# Designing a minibinder against a Psychromonas rhodanese-like domain

An isoleucine on a target helix gives this site its character, forming a greasy patch with a nearby tyrosine and valine. Beside it lies a polar stretch with glutamates and arginines. The target is a rhodanese-like domain-containing protein from Psychromonas, and the binder is a helical, 73-residue minibinder. All structures and binding effects here are computed rather than measured, so they may be mistaken.

Target sequence: MVNKSIKYTLIFTLGMLFNTSLFAEPIWIDVRSYIENKVDNIEGDKRISHSDIVDEISELFPDKNTDIRLYCRSGIRAENALSALHKAGYNNVINVGSIEHARELRFNNEPVK

Starting binder: DEDEELLAILIKEFPELIEKAKKDKKFQKVVEKHEKKIKKAAQSNKDPKEVLKRLLRIYSDFADEIAKIKRKQ

The predicted pose of the binder on its target:
């Protein structure tokens, strides 16, 4: 009787831990300059200069498997940031290109420039 | 006003970015190109909001071109 109760508790607990890991939202990073972000941005996203990104991401997100999405104006700066994060051991980083494309991916059917 | 605040920030930061880039000869053509665009935009006598938009576009293009040259290393 006690073993059956513990068994169901363990299954429920393990399922919750497993599922929460599967539903973690990506970390969206704008790698443009301060003034570019100040003028037009996606609310709630973090802005980290591509030159500072390894140091700041390492401190904020030490898990090297953190799901990171990068964007900038055109994708060029985000590709530099991607390369730097790869060298630092981050294996789950994607350059999504422009901020407009990041909006399309996240807000489906939203107007695009 | 928000547009005036944003323009003030850009006026302070854009020259600093230009001066930093001038220190490295590999950026010389990009710097010269964008300085000409800045002068043209500043002389346009357009509405301040439109001047802000043009200057920000020039800033963003400049930042992208700098990043592109750095990738070629």
């Amino acid at each position: 009787m006690v073993n059956k109760s513990i068994k169901y508790t363990l299954i429920f607990t393990l399922g919750m831990l497993f599922n929460t890991s599967l539903f973690a939202e990506p970390i969206w990073i704008d790698v443009r300059s301060y003034i570019e972000n100040k003028v037009d941005n996606i609310e709630g996203d973090k802005r980290i200069s591509h030159s500072d990104i390894v140091d700041e991401i390492s401190e904020l997100f030490p898990d090297k498997n953190t799901d990171i999405r990068l964007y900038c104006r055109s994708g060029i700066r985000a590709e530099n940031a991607l390369s730097a994060l790869h060298k630092a051991g981050y294996n789950n980083v994607i350059n999504v290109g422009s901020i407009e494309h990041a909006r399309e991916l996240r807000f489906n059917n939203e107007p695009v420039k | 006003d928000e547009d005036e605040e944003l323009l003030a920030i850009l006026i302070k930061e854009f020259p600093e970015l230009i001066e930093k880039a001038k220190k490295d000869k590999k950026f010389q053509k990009v710097v010269e190109k964008h300085e000409k665009k800045i002068k043209k935009a500043a002389q346009s006598n357009k509405d301040p909001k439109e001047v802000l938009k043009r200057l920000l576009r020039i800033y963003s293009d400049f930042a992208d071109e700098i990043a592109k040259i750095k990738r070629k290393q």

The binder's helix 1 covers the target's Tyr34, Ile35, Lys38 and Val39. Its helix 3 runs from that patch past the target's Glu36, Arg73 and Arg77 to Asn80. Each step modifies the template, meaning the best design so far, and is compared with it. Changes always refer to binder residues.

## The Ile35 patch and its polar border

Step 1 makes Leu6→Tyr in helix 1, which is predicted to be helpful. Both side chains rest against the target's Lys38 and Val39. A ring can lie along the hydrocarbon stem of a lysine, but with the partners unchanged, the contacts do not explain the gain. Tyr6 enters the template.

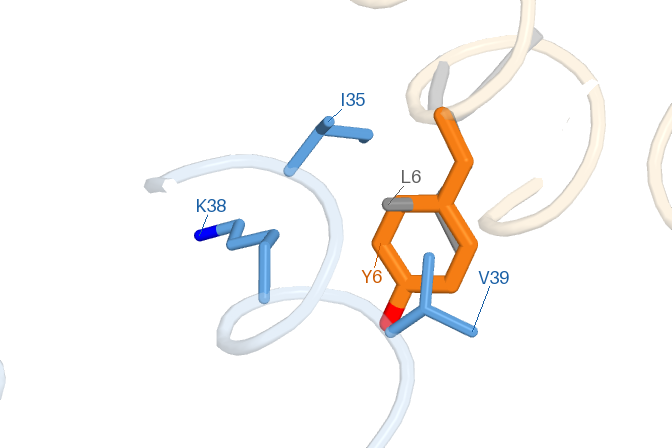
Leu6→Tyr beside the target's Ile35, Lys38 and Val39, with the old side chain gray, the new one orange and target residues blue. Each close-up shows one of several predicted models, with close polar atoms joined by dashes; the discussion ignores those that don't recur across predictions.

Step 2 is Leu56→Arg in helix 3, and it is predicted to be very harmful. The leucine sits against the target's Ile35 and Val39, whereas the variant has no reliable docked position. Forcing a long, charged side chain onto that nonpolar surface is the likely problem. Leu56 stays.

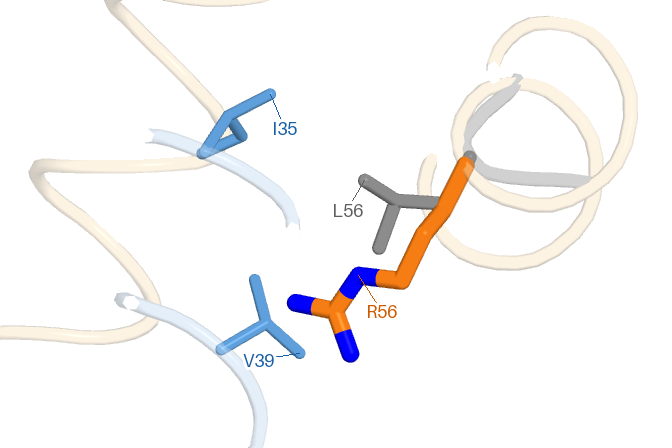
Leu56→Arg laid onto the earlier pose, near the target's Ile35 and Val39.

Step 3 combines Leu10→Ile, Tyr59→Asn and Asp64→Asn, a set predicted to be severely harmful. In the template, Leu10 touches the target's Ile35, and Tyr59 covers Ser33, Ile35 and Glu36. Asp64 forms salt bridges with the target's Arg73 and Arg77, hydrogen-bonds to Ser74 and touches Ile76. The variant cannot be placed with confidence. Lost charge, lost ring surface or altered branching could each be responsible, and none is kept.

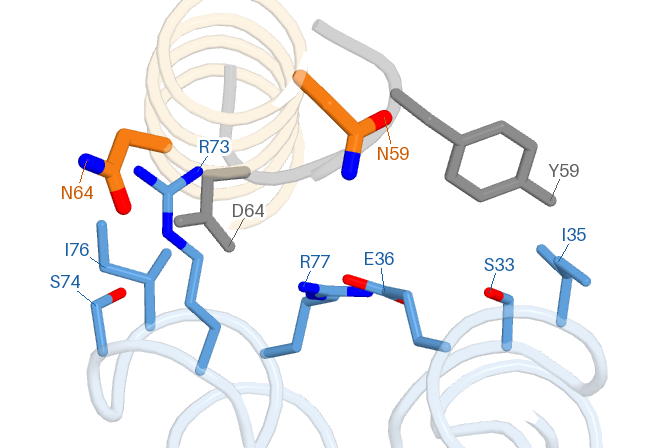
Tyr59→Asn and Asp64→Asn laid onto the earlier pose, with the target's Ser33, Ile35, Glu36, Arg73, Ser74, Ile76 and Arg77.

In step 4, Tyr6→Gln with Ser60→Asp is also predicted to be very harmful. No dependable complex emerges, and the pair is dropped. Glutamine removes the ring from the target's Lys38 and Val39. Ser60 hydrogen-bonds to the target's Glu36 and touches Arg73, so an aspartate here would put acid against acid. That repulsion is plausible, though not isolated.

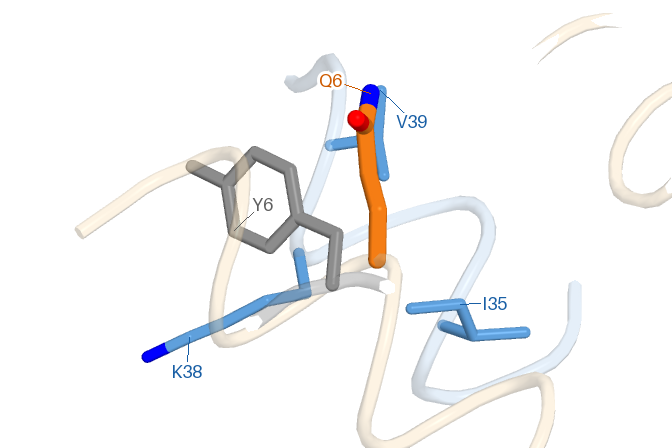
Tyr6→Gln laid onto the earlier pose, by the target's Ile35, Lys38 and Val39.

## Helix 1 and the middle of helix 3

Step 5 introduces Glu4→Lys and Ala8→Lys, together predicted to be helpful. Neither helix 1 position holds a steady contact with the target before or after, although the binder's Leu56 now also reaches the target's Glu36. The lysines may act indirectly, by tempering the binder's very acidic N-terminal end. Both are carried forward.

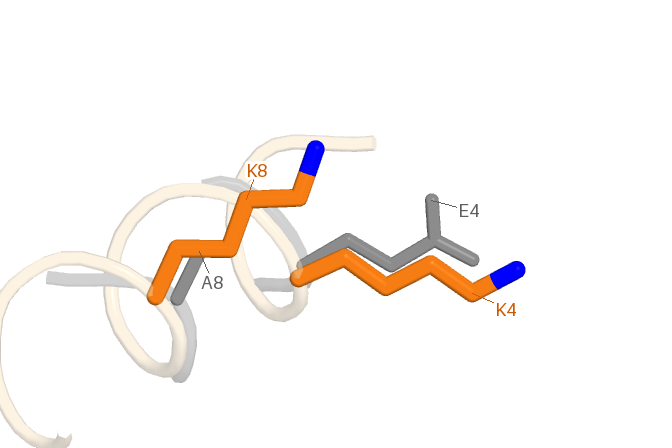
Glu4→Lys and Ala8→Lys, with no target residue close enough to draw.

For step 6, the changes are Leu10→Val, Asn45→Gly and Tyr59→Phe, and the combination is predicted to be highly harmful. The binding arrangement becomes uncertain. Valine shortens the side chain that meets the target's Ile35, phenylalanine removes a hydroxyl from the ring beside Ser33 and Glu36, and glycine may loosen a binder loop away from the interface. Blame cannot be divided, and the template stands.

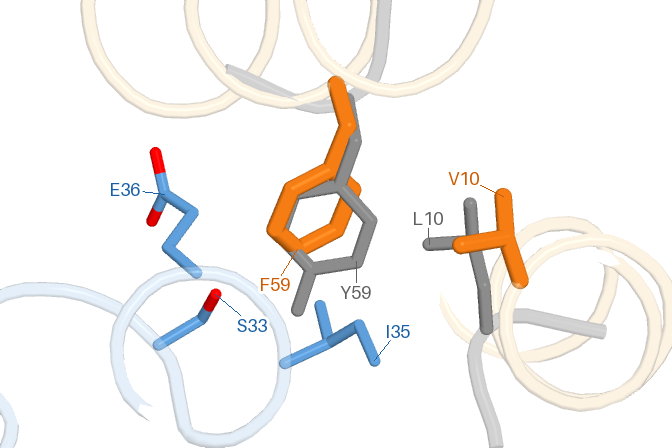
Tyr59→Phe and Leu10→Val near the target's Ser33, Ile35 and Glu36.

Step 7 pairs Glu13→Arg with Asp61→Asn and is predicted to be harmful. Glu13 only grazes the target's Tyr34 and Ile35, and the arginine finds no lasting partner. At position 61, a salt bridge to the target's Arg73 becomes a neutral hydrogen bond. Both changes make the binder more positive, which may suit this arginine-bearing site poorly. Neither is retained.

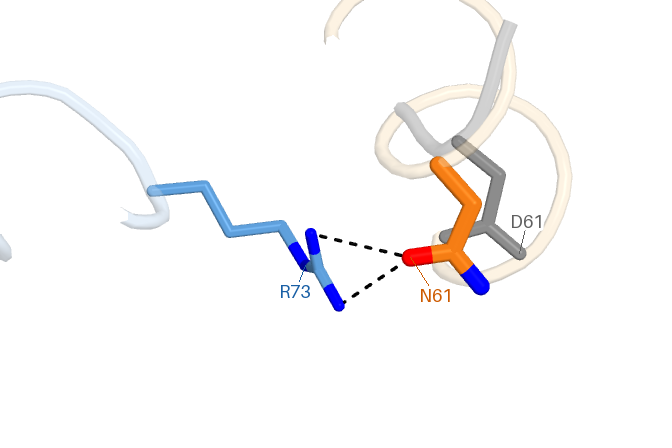
Asp61→Asn beside the target's Arg73.

Glu13→Tyr and Tyr59→Glu make up step 8, which is predicted to be harmless, with no real gain. Tyr13 makes no steady contact. Glu59 still touches the target's Ile35 and hydrogen-bonds to Ser33, but brings its charge close to Glu36. The binder's Ser60 gains hydrogen bonds to Arg73 and Arg77, while Leu56 loses touch with Glu36. These effects may cancel, and a ring at 59 appears dispensable in this setting. The template is unchanged.

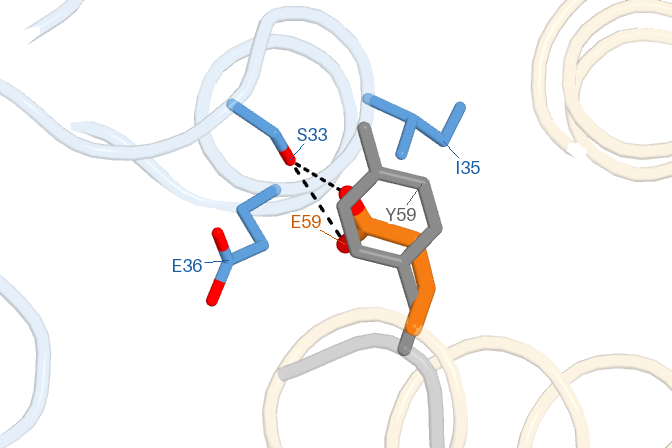
Tyr59→Glu among the target's Ser33, Ile35 and Glu36.

## The Ile76 to Asn80 end and the Lys38 rim

Step 9 tries Tyr6→Phe with Lys68→Tyr, and the pair is predicted to be harmless. Phe6 keeps the target's Lys38 and Val39 and also reaches Ile35, suggesting that the hydroxyl is optional. On helix 3, Lys68 lies against the target's Ile76, which Tyr68 merely brushes. With no net benefit, the pair is set aside.

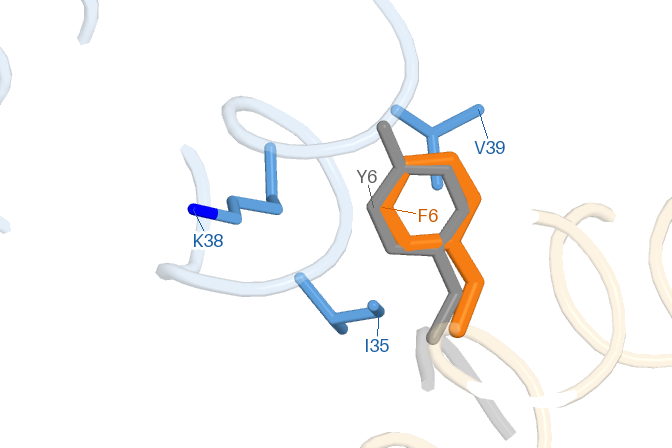
Tyr6→Phe against the target's Ile35, Lys38 and Val39.

Step 10, Ser60→Asp plus Ala67→Trp, is predicted to be very harmful. There is no credible docked structure. Aspartate again replaces the serine that bonds to the target's Glu36. Ala67 nestles against the target's Arg77, with its backbone hydrogen-bonded to Asn80, an approach probably too close for tryptophan. Either change could be enough, and both are discarded.

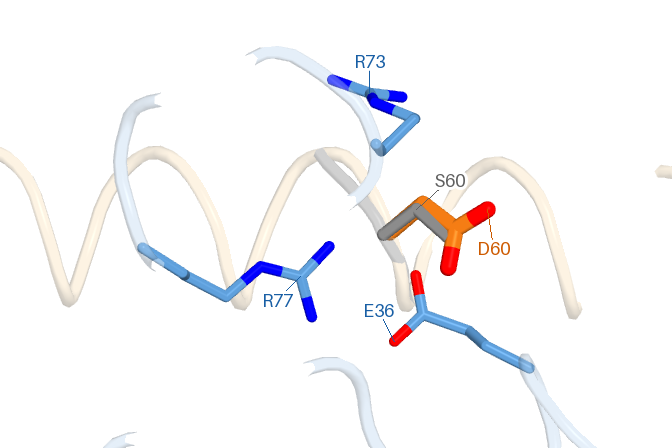
Ser60→Asp laid onto the earlier pose, with the target's Glu36, Arg73 and Arg77.

In step 11, Tyr6→Leu, Ile11→Phe and Arg71→Gln are together predicted to be harmless. Leu6 touches the target's Ile35, Lys38 and Val39, while position 11 stays off the interface. Arg71 leans on the target's Glu79 and Asn80, whereas Gln71 hydrogen-bonds to Asn80 and the backbone of Ile76. This end seems to accept either polar side chain. The template stays as it is.

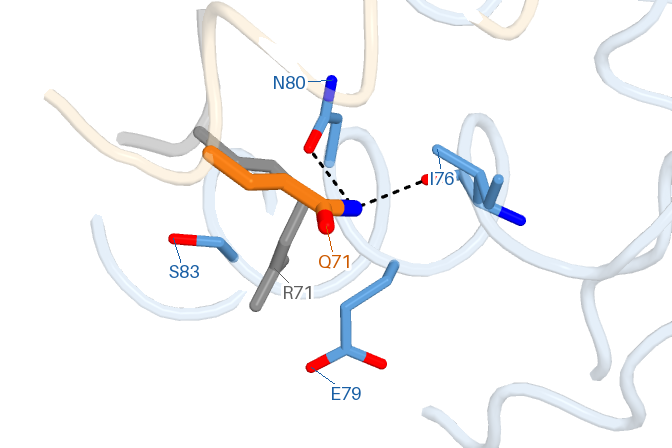
Arg71→Gln near the target's Ile76, Glu79, Asn80 and Ser83.

Step 12 brings Tyr6→Lys, Asp64→Gly and Ala67→Glu, which as a group are predicted to be severely harmful. The binder has no convincing placement. Lys6 would sit beside the target's Lys38, like charge against like. Gly64 gives up the salt bridges to Arg73 and Arg77 and may weaken helix 3. Glu67 could complement Arg77 in charge, but may not fit. None goes forward.

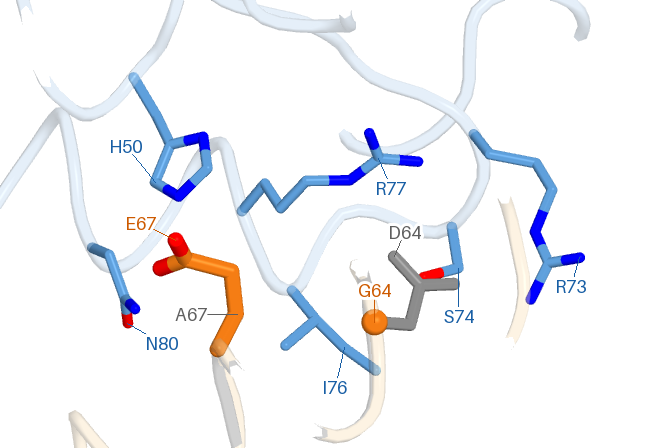
Asp64→Gly and Ala67→Glu laid onto the earlier pose, with the target's His50, Arg73, Ser74, Ile76, Arg77 and Asn80.

Step 13 groups Ile38→Phe, Ile66→Val and Lys68→Tyr, and is predicted to be helpful. The binder's positions 38 (helix 2) and 66 (helix 3) make no steady target contact, and Tyr68 again only skims the target's Ile76. The contacts therefore offer no explanation, though better packing within the binder is possible. All three join the template.

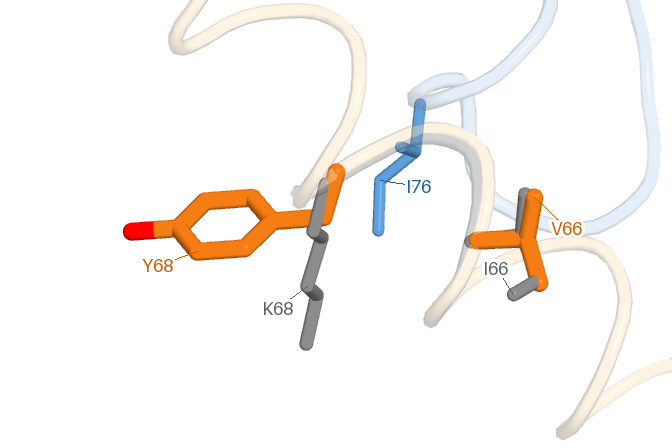
Lys68→Tyr and Ile66→Val, with the target's Ile76.

## The Lys38 rim and the arginine cluster

Tyr6→Arg with Gln28→Leu, step 14, is predicted to be harmful. Tyr6 now spans the target's Ile35, Lys38 and Val39, but arginine keeps only Val39, perhaps because Lys38 repels it. Position 28, in helix 2, stays clear of the target, though an indirect effect remains possible. The pair is dropped.

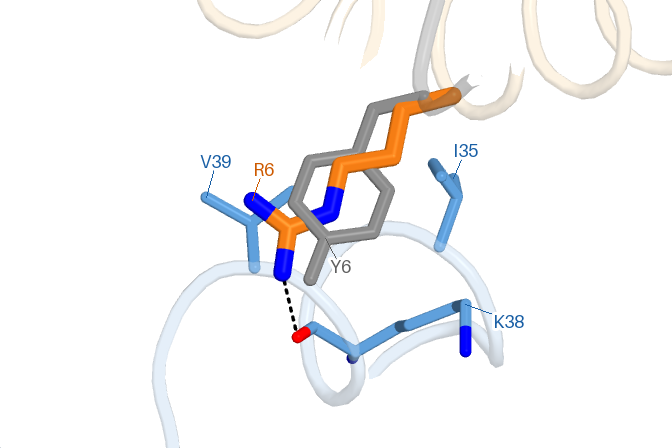
Tyr6→Arg beside the target's Ile35, Lys38 and Val39.

Step 15 makes Ser60→Glu and Ala67→Arg, a pairing predicted to be very harmful. No trustworthy complex results. Glu60 would confront the target's Glu36, and Arg67 would crowd the target's Arg77 with both bulk and like charge. Every tested replacement at 60 or 67 belongs to a strongly disfavored variant, but always alongside other changes. Ser60 and Ala67 remain.

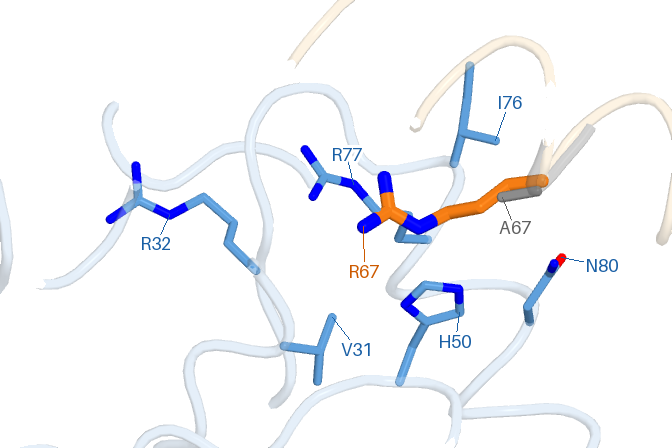
Ala67→Arg laid onto the earlier pose, with the target's Val31, Arg32, His50, Ile76, Arg77 and Asn80.

Step 16 couples Tyr6→Asn with Asp61→Glu and is predicted to be helpful. Asn6 still touches the target's Ile35 and Val39 and now hydrogen-bonds to Lys38, which the binder's Ile9 also reaches. Glu61 keeps its negative charge but loses the salt bridge and hardly meets the target's Arg73, and Ser60 loses contact with that arginine too. The new bond to Lys38 may outweigh these losses, though neither change is tested alone. Both are adopted.

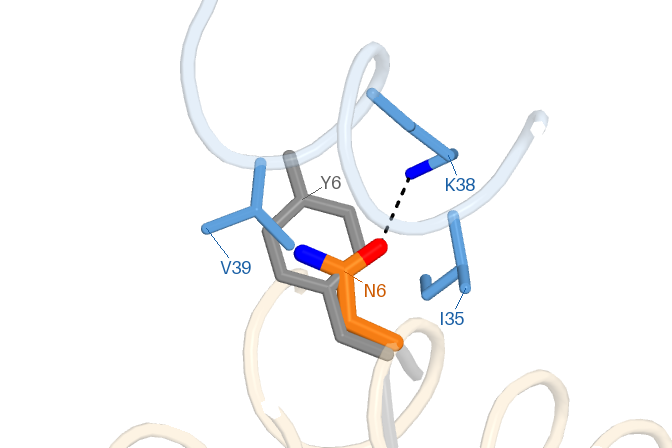
Tyr6→Asn next to the target's Ile35, Lys38 and Val39.

## The whole interface

The design from step 16 is the best overall. It is predicted to bind far better than the starting design, with a confidently modelled interface. Relative to the start, it carries Glu4→Lys, Leu6→Asn, Ala8→Lys, Ile38→Phe, Asp61→Glu, Ile66→Val and Lys68→Tyr.

Final binder: DEDKENLKILIKEFPELIEKAKKDKKFQKVVEKHEKKFKKAAQSNKDPKEVLKRLLRIYSEFADEVAYIKRKQ

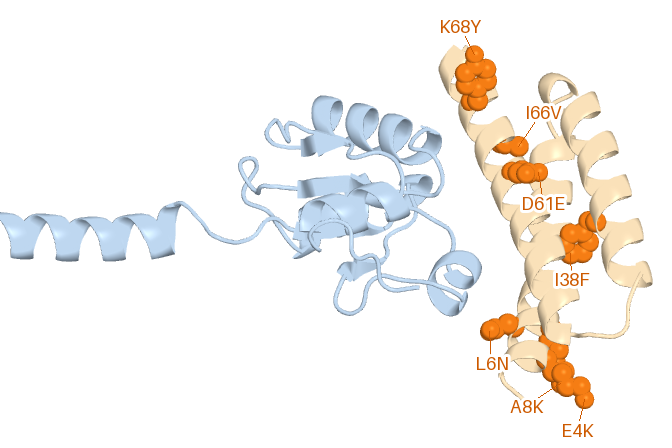
The final complex, with the target pale blue, the binder pale orange and side chains that differ from the start as orange spheres.

The predictions favor hydrophobic cover over the target's Ile35 patch, supplied by the binder's Ile9, Leu10 and Leu56. Position 56 gives the most direct warning, since arginine there is enough to lose the modelled complex. Tyr59 adds cover, although glutamate seems tolerated. At the rim, position 6 accepts leucine, an aromatic ring or an asparagine that bonds to the target's Lys38, while variants with a positive charge there fare poorly.

Along helix 3, the evidence comes from combined changes. It favors a small, neutral hydrogen-bond donor at 60 facing the target's Glu36, an aspartate at 64 bridging Arg73 and Arg77, and a compact alanine at 67. Position 61 may prefer an acid, even without a salt bridge, and position 71 accepts arginine or glutamine near the target's Asn80. The predictions argue against acids at 60, loss of charge at 64 and bulk at 67.